# Side-chain changes in a minibinder against an actinomycete ABM domain

A glutamate on a β-strand, set among largely nonpolar neighbours, was the most distinctive residue of the site. It belonged to the target, an ABM domain-containing protein from Actinomycetes, which was paired with an 89-residue helical minibinder. All structures and binding outcomes here were predicted, and none was measured.

Target sequence: MIRVLVPTTVKQGDLAEVLRLYDELVTETRKEDGCINYELLQRTDNPCELVLAEEWESQEHLDAHTHTEHFVRLVEALDKLETAAPAQIFTKVL

Starting binder: QELTREEFEREYRRARRQFRERYRQIAEAARREGIENALDNPDYRAELRRQMREFRRFLRRLYRRAGEATRAPFGRQLSYYLNAPDDDQ

Structure prediction before any mutation:
């Protein structure tokens, strides 16, 4: 199992559009083979600070995800609006 | 020789398109053999893993040929490739 965390920061004026793009990304990604979990988290004390949290059956499933039409299109759109930290990729140890 | 930002982005997009095409071709070959998902077959899964490994190695080499200003801002999609395990172990 592979876990992925992508912290991101958005200007307040762009938040609504970023959330719309993530809504489509989450919706389409949850249909993919090997997607165990895919959700966008928002800090309770700062709505402009978000984390995309993912869980995949394997590295190969995550690799396939990064080639889907929805990933390439929506992440390119998000890159213009948000400041995302590099994706952090983990295996579970406990 | 150090790549400009425009050269780096062009080479990255070209490599990504080529990799997506190879991935699609492998998935289509699997489907022609009655395998709905190539990742469910050990031979096709191994081939897809090999293609991704080669793509990551190319991206690492491309990244090392880029100047510091080109390296600093990295789209998160590149981090999926660069932060994944590189080896074949």
């Amino acid at each position: 199992m592979i876990r992925v965390l992508v912290p991101t920061t958005v200007k307040q004026g762009d938040l609504a559009e970023v959330l719309r793009l993530y809504d489509e990304l989450v919706t389409e990604t949850r249909k993919e083979d090997g997607c165990i979990n895919y959700e966008l988290l928002q800090r309770t004390d700062n709505p402009c600070e978000l984390v995309l949290a993912e869980e995949w059956e394997s590295q190969e499933h995550l690799d396939a995800h990064t080639h889907t039409e929805h990933f390439v299109r929506l992440v390119e759109a998000l890159d213009k609006l948000e400041t995302a930290a590099p994706a952090q990729i983990f295996t579970k140890v406990l | 020789q150090e790549l400009t930002r425009e050269e780096f982005e062009r080479e990255y997009r070209r490599a990504r398109r080529q990799f997506r095409e190879r991935y699609r071709q492998i998935a289509e070959a699997a489907r022609r053999e009655g395998i709905e998902n190539a990742l469910d077959n050990p031979d096709y899964r191994a081939e897809l893993r090999r293609q991704m490994r080669e793509f990551r190695r190319f991206l690492r080499r491309l990244y090392r040929r880029a100047g510091e200003a080109t390296r600093a801002p990295f789209g998160r999609q590149l981090s999926y490739y660069l932060n994944a395990p590189d080896d074949d172990q």

In the starting model, binder helix 4 placed Tyr80 against that glutamate, target Glu54. Binder helices 1 and 2 and the loop between them lay along the mostly helical target stretch from Glu60 to Glu76. Each step mutated the parent sequence, meaning the best design up to that point, and was compared with it.

## 1. S79Q

S79Q was strongly disfavored by the calculation. In helix 4, binder Ser79 had rested on target Pro86 and Ala87 and hydrogen-bonded to the Ala87 backbone. With glutamine, the binder could not be placed reliably, perhaps because so close an approach to a backbone left little room for a longer side chain.

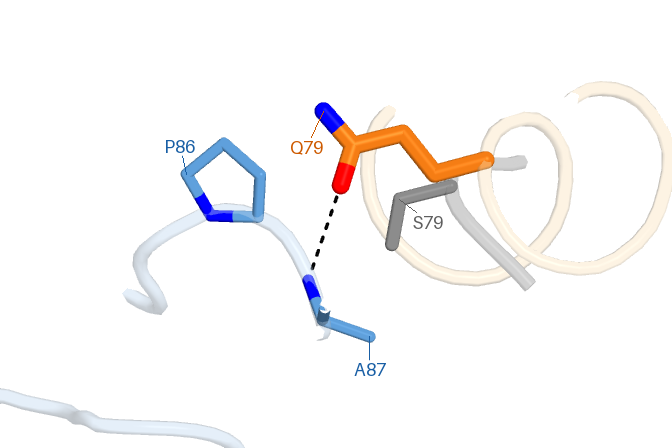
S79Q beside target Pro86 and Ala87, with the old side chain gray, the new one orange and target residues blue. Throughout, dashed lines are the polar contacts of just the one model drawn; only those that persist from model to model count as bonds in the text.

## 2. Q77G

Q77G performed about as well as the parent sequence in silico and was not kept. Binder Gln77, in helix 4, had leaned on target Val75, which glycine only grazed. Binder Pro85 gained contact with target Gln59, while binder Tyr81 lost its packing on target His67. The glutamine side chain appeared dispensable.

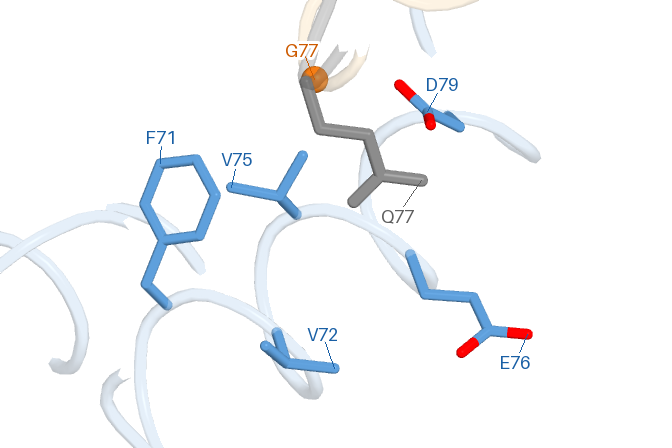
Q77G near target Val72, Val75, Glu76 and Asp79.

## 3. Y80I

Y80I gave a poorer predicted binder. Binder Tyr80 had sat among target Val4, Leu62, Thr66, Phe71 and Ala87, hydrogen-bonding to Glu54. The variant yielded no dependable complex. Isoleucine, shorter and lacking a hydroxyl, presumably could neither fill this pocket nor satisfy its glutamate.

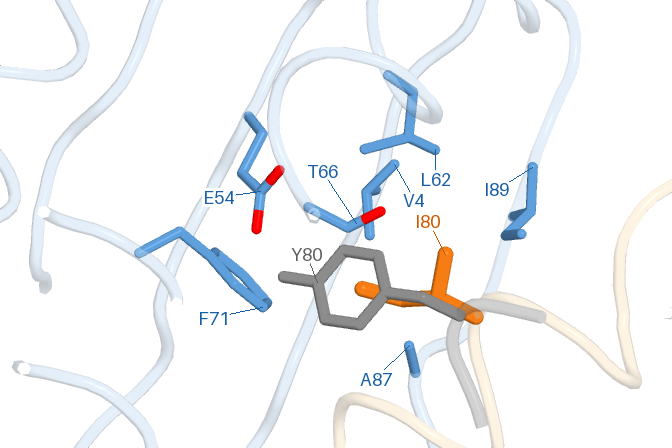
Y80I among target Val4, Glu54, Leu62, Thr66 and Phe71.

## 4. R16E, L39S and Y80W

Together, R16E, L39S and Y80W underperformed badly in silico. Binder Arg16, in helix 1, had formed a salt bridge with target Glu76, and binder loop residue Leu39 had covered target Glu60 and His61. The mutations reversed a charge, removed a nonpolar side chain and enlarged the pocket residue. The binding mode became uncertain, and no single mutation could be blamed.

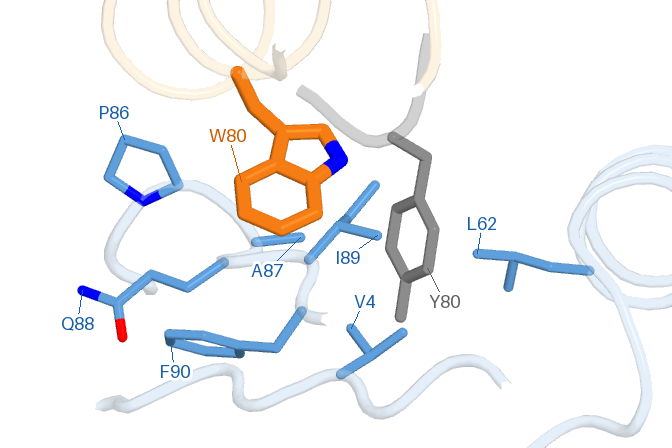
Y80W, with the variant laid onto the earlier design's pose, near target Val4, Leu62, Ala87 and Ile89.

## 5. Y81S

The calculation was indifferent to Y81S, so the parent sequence stood. Binder Tyr81, in helix 4, had hydrogen-bonded to target Thr66 and lain against Thr66 and His67, whereas serine made no lasting contact. New packing of binder Asn37 on target Asp33 and binder Pro85 on target Gln59 may have compensated, or the tyrosine may have contributed little.

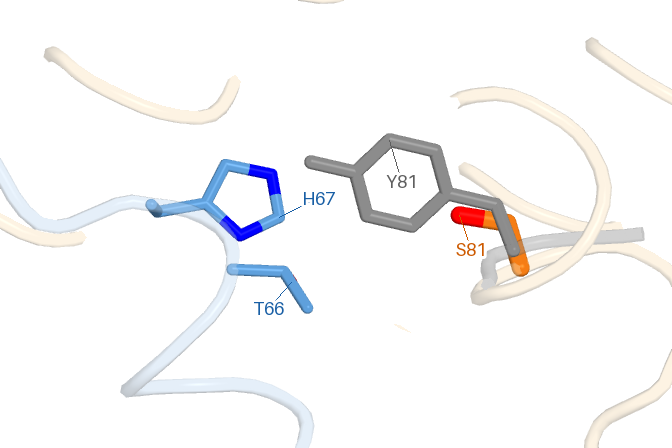
Y81S beside target Thr66 and His67.

## 6. R56N

R56N made a much poorer predicted binder. Binder Arg56, in helix 2, had formed a salt bridge with target Asp63, and the variant had no well-defined placement. Asparagine probably lacked both the reach and the charge to pair with that aspartate.

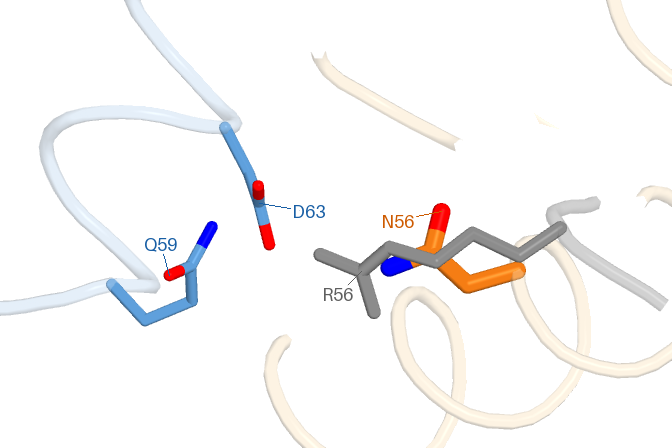
R56N near target Gln59 and Asp63.

## 7. Y80W

On its own, Y80W was heavily disfavored by the calculation. No reliable complex emerged. Tryptophan kept an aromatic ring at binder position 80, but it was bulkier and lacked the hydroxyl that had met target Glu54. This mutation could have sufficed for the result of step 4, leaving the effects of R16E and L39S unresolved.

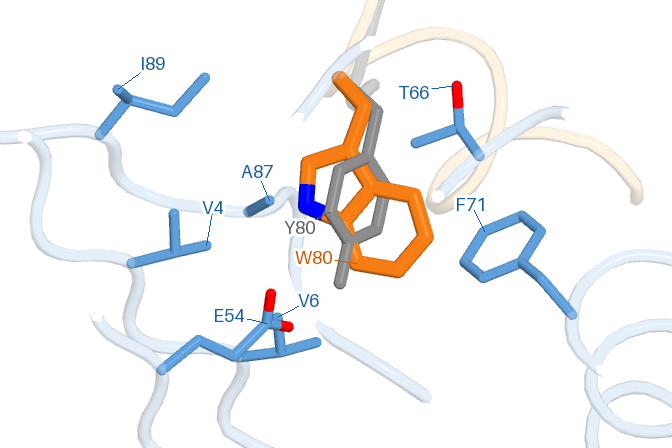
Y80W among target Val4, Val6, Glu54, Thr66 and Phe71.

## 8. L39S, S79N and A84V

The combination of L39S, S79N and A84V greatly underperformed in silico, and its docking was uncertain. Binder Ala84, in a loop, had only brushed target Gln59 and Ile89. Losing the packing of binder Leu39 or crowding target Ala87 with asparagine seemed likelier causes, the latter echoing step 1, but the effects were not separated.

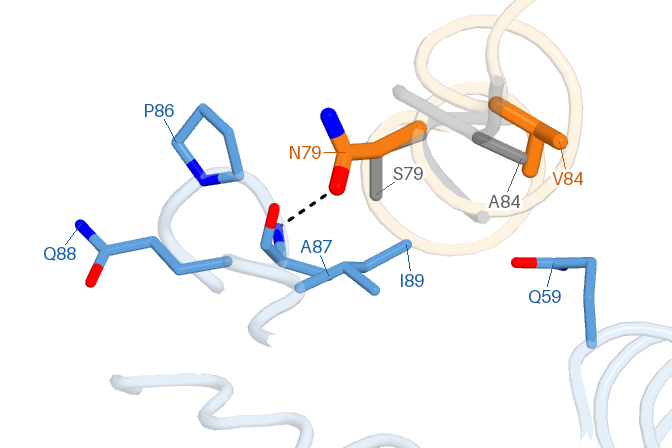
S79N and A84V near target Gln59, Pro86, Ala87 and Ile89.

## 9. R5E, R22A and L48F

The combination of R5E, R22A and L48F outperformed the parent sequence in silico and replaced it. In helix 2, binder Leu48 had made no persistent contact, whereas Phe48 spread over target Glu60, Asp63 and Ala64. Elsewhere, binder Asn37 gained packing on target Asp33, while binder Arg16 lost its salt bridge and Gln77 its packing.

Binder positions 5 and 22, in helix 1, had no regular target contact before or after. The new ring was therefore the most plausible source of the gain, although this step did not isolate it.

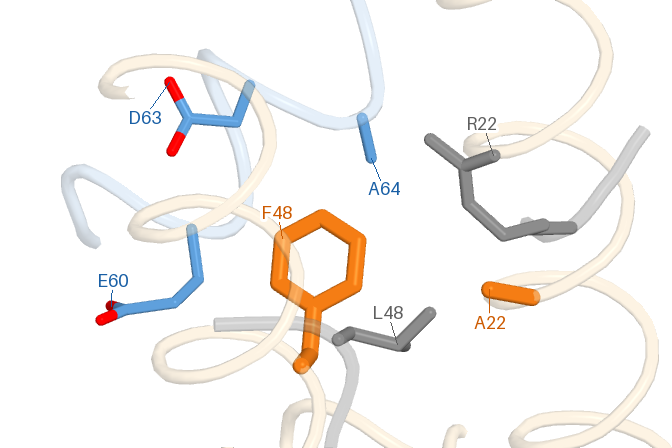
L48F and R22A, with target Glu60, Asp63 and Ala64.

## 10. P73H

P73H was disfavored by the calculation. Binder Pro73, in the loop before helix 4, had lightly touched target Asp79, and histidine found no stable partner. The contacts did not explain the loss, though proline's rigidity may have helped to shape the loop.

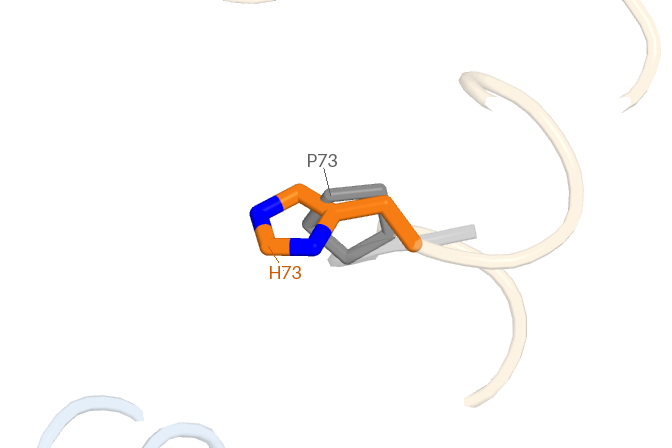
P73H, with the old binder laid onto the new pose and no target residue close enough to be drawn.

## 11. L39R

With L39R, the design became a far poorer predicted binder. Binder Leu39 had lain against target Glu60 and His61, and the arginine variant could not be positioned with confidence. Despite the acidic residues nearby, this loop position seemed to suit a compact nonpolar side chain better than a long cation.

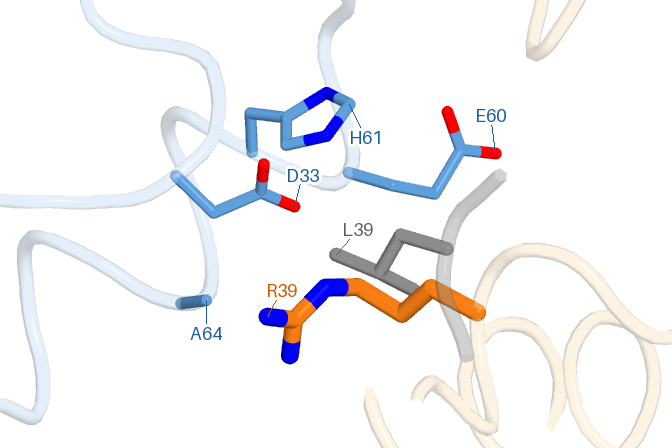
L39R near target Asp33, Glu60, His61 and Ala64.

## 12. Y80R

Y80R underperformed by a wide margin in silico. Binder Arg80 formed a salt bridge with target Glu54 and still touched Phe71, but the tyrosine's packing on target Leu62, Thr66 and Ala87 was gone. Binder Gln77 regained contact with target Val75. Pairing the glutamate's charge apparently could not make up for a poorly filled pocket.

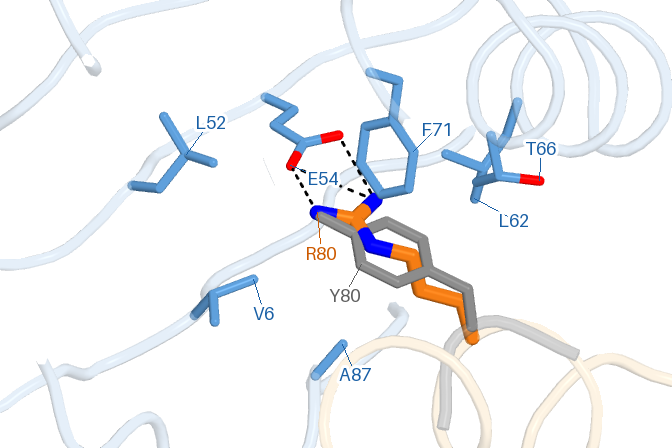
Y80R among target Glu54, Leu62, Thr66, Phe71 and Ala87.

## 13. Y23W

Y23W was favored by the calculation and entered the parent sequence. Both the old and new rings, on binder helix 1, rested on target Ala64. The broader indole may have covered that small nonpolar side chain more fully, but no new contact accounted for the gain.

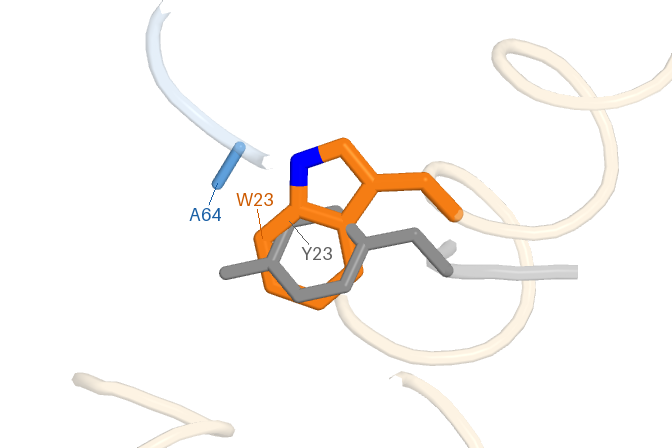
Y23W beside target Ala64.

## 14. F48Y, M52S and S79A

Together, F48Y, M52S and S79A produced a much poorer predicted binder, with no trustworthy model of the complex. The mutations added a hydroxyl to the ring lying over target Glu60, Asp63 and Ala64, shortened the helix 2 methionine that touched target Asp63, and removed the serine hydroxyl beside target Ala87. Any of these could have contributed.

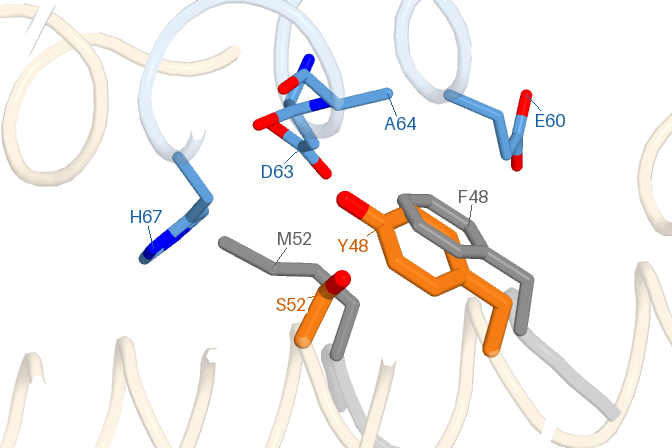
F48Y and M52S near target Glu60, Asp63, Ala64 and His67.

## 15. F48L

The reversion F48L underperformed in silico. Leucine gave up the ring's contacts with target Glu60, Asp63 and Ala64, and a hydrogen bond gained between binder Asn37 and target Asp33 did not offset this. By isolating position 48, the step supported the inference that phenylalanine had helped in step 9.

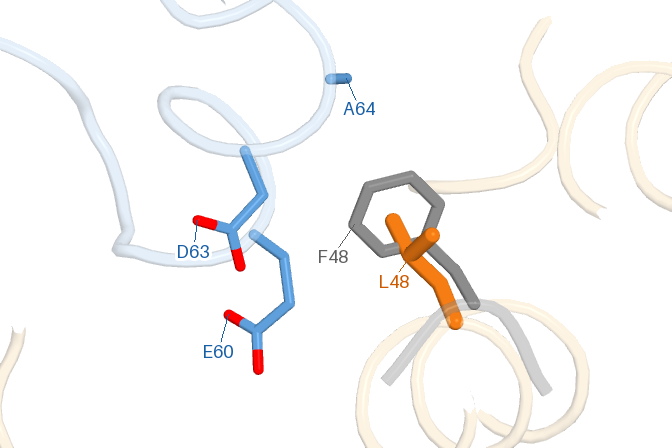
F48L beside target Glu60, Asp63 and Ala64.

## 16. R45S, Q77H and A84L

The calculation disfavored R45S, Q77H and A84L as a set. Binder Arg45, in helix 2, had packed against target Glu60, which serine scarcely reached. Binder His77 retained the glutamine's hydrogen bond to target Asp79 and added contact with Val75, while binder Leu84 made no lasting contact.

Elsewhere, binder Tyr80 lost its packing on target Glu54, and binder Asn83 lost its hydrogen bond to the target Ala87 backbone. This suggested a disturbance of helix 4, without showing which mutation caused it.

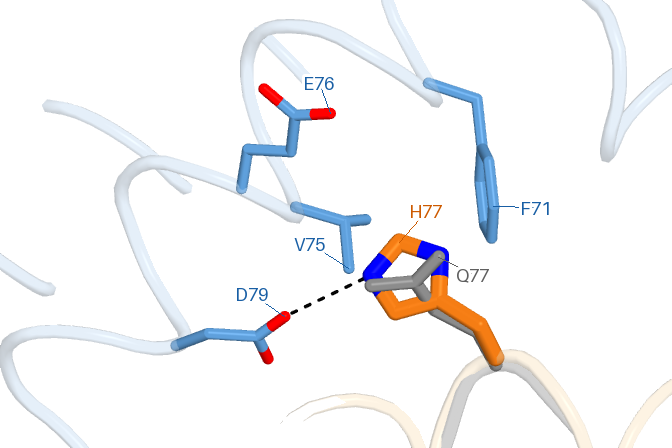
Q77H near target Phe71, Val75, Glu76 and Asp79.

## 17. R45A

R45A roughly matched the parent sequence in silico and was not carried forward. Alanine only skimmed target Glu60, and binder Tyr80 gained contact with target Val4. The arginine thus seemed expendable, which pointed tentatively to Q77H or A84L as the liability in step 16.

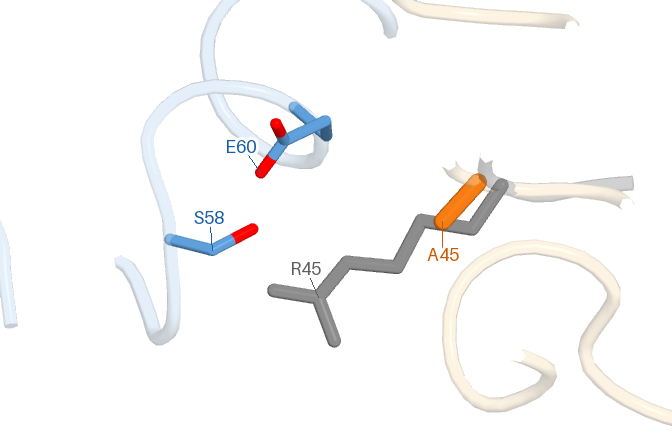
R45A near target Ser58 and Glu60.

## 18. M52N

M52N was sharply disfavored by the calculation. Like the methionine, binder Asn52 touched target Asp63, and it added hydrogen bonds to Asp63 and His67. Binder Tyr81 lost its own hydrogen bond to target His67, and binder Pro85 gained contact with target Gln59. The new bonds probably failed to repay the cost of stripping water from an amide and losing methionine's nonpolar surface.

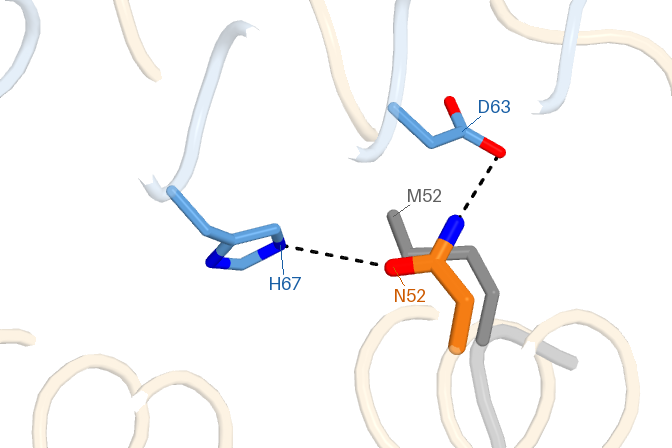
M52N beside target Asp63 and His67.

## 19. F19M

F19M gave a far better predicted binder and was kept. In helix 1, binder Met19 lay against target His67, as phenylalanine had. Binder Arg20 gained packing on target Val72, while binder Tyr81 lost hydrogen bonds to target His67 and the Thr66 backbone. A flexible side chain may have fitted the histidine better, but the contacts did not explain the size of the gain.

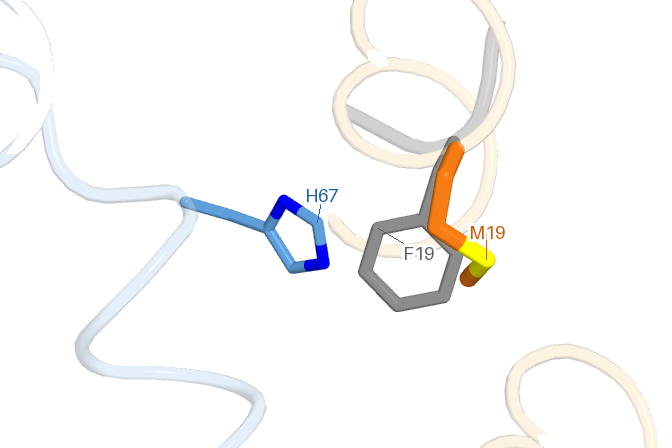
F19M beside target His67.

## The final design and the target's preferences

The best design came from step 19 and carried R5E, F19M, R22A, Y23W and L48F. It far outperformed the starting design in silico, and its interface was predicted with confidence.

Final binder: QELTEEEFEREYRRARRQMREAWRQIAEAARREGIENALDNPDYRAEFRRQMREFRRFLRRLYRRAGEATRAPFGRQLSYYLNAPDDDQ

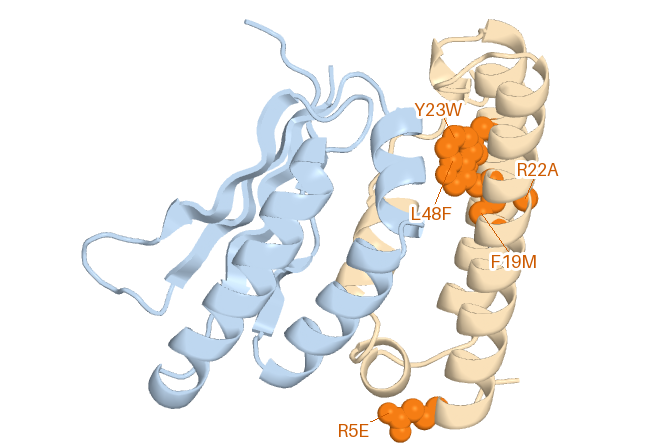
The whole final complex, with the target pale blue, the binder pale orange and side chains that differ from the start as orange spheres.

On binder helix 4, the predictions favored tyrosine at position 80, where it both filled the pocket and hydrogen-bonded to target Glu54. Isoleucine, tryptophan and arginine all fared worse. The predictions also favored a small serine at position 79, against the target Ala87 backbone. Binder Arg76 engaged target Tyr22 and Glu82 but was never varied.

Along the target stretch from Glu60 to His67, the predictions favored nonpolar cover despite the acidic residues there: leucine at binder position 39, phenylalanine at 48, tryptophan at 23, and methionine at 19 and 52. They also favored keeping binder Arg56 paired with target Asp63. Binder Arg45, Gln77 and Tyr81 could each be trimmed with little predicted effect. The changes to avoid, by these calculations, were replacing binder Tyr80 or Pro73, lengthening Ser79, removing the charge of Arg56, and putting polar side chains at 39 or 52, even where they offered new hydrogen bonds.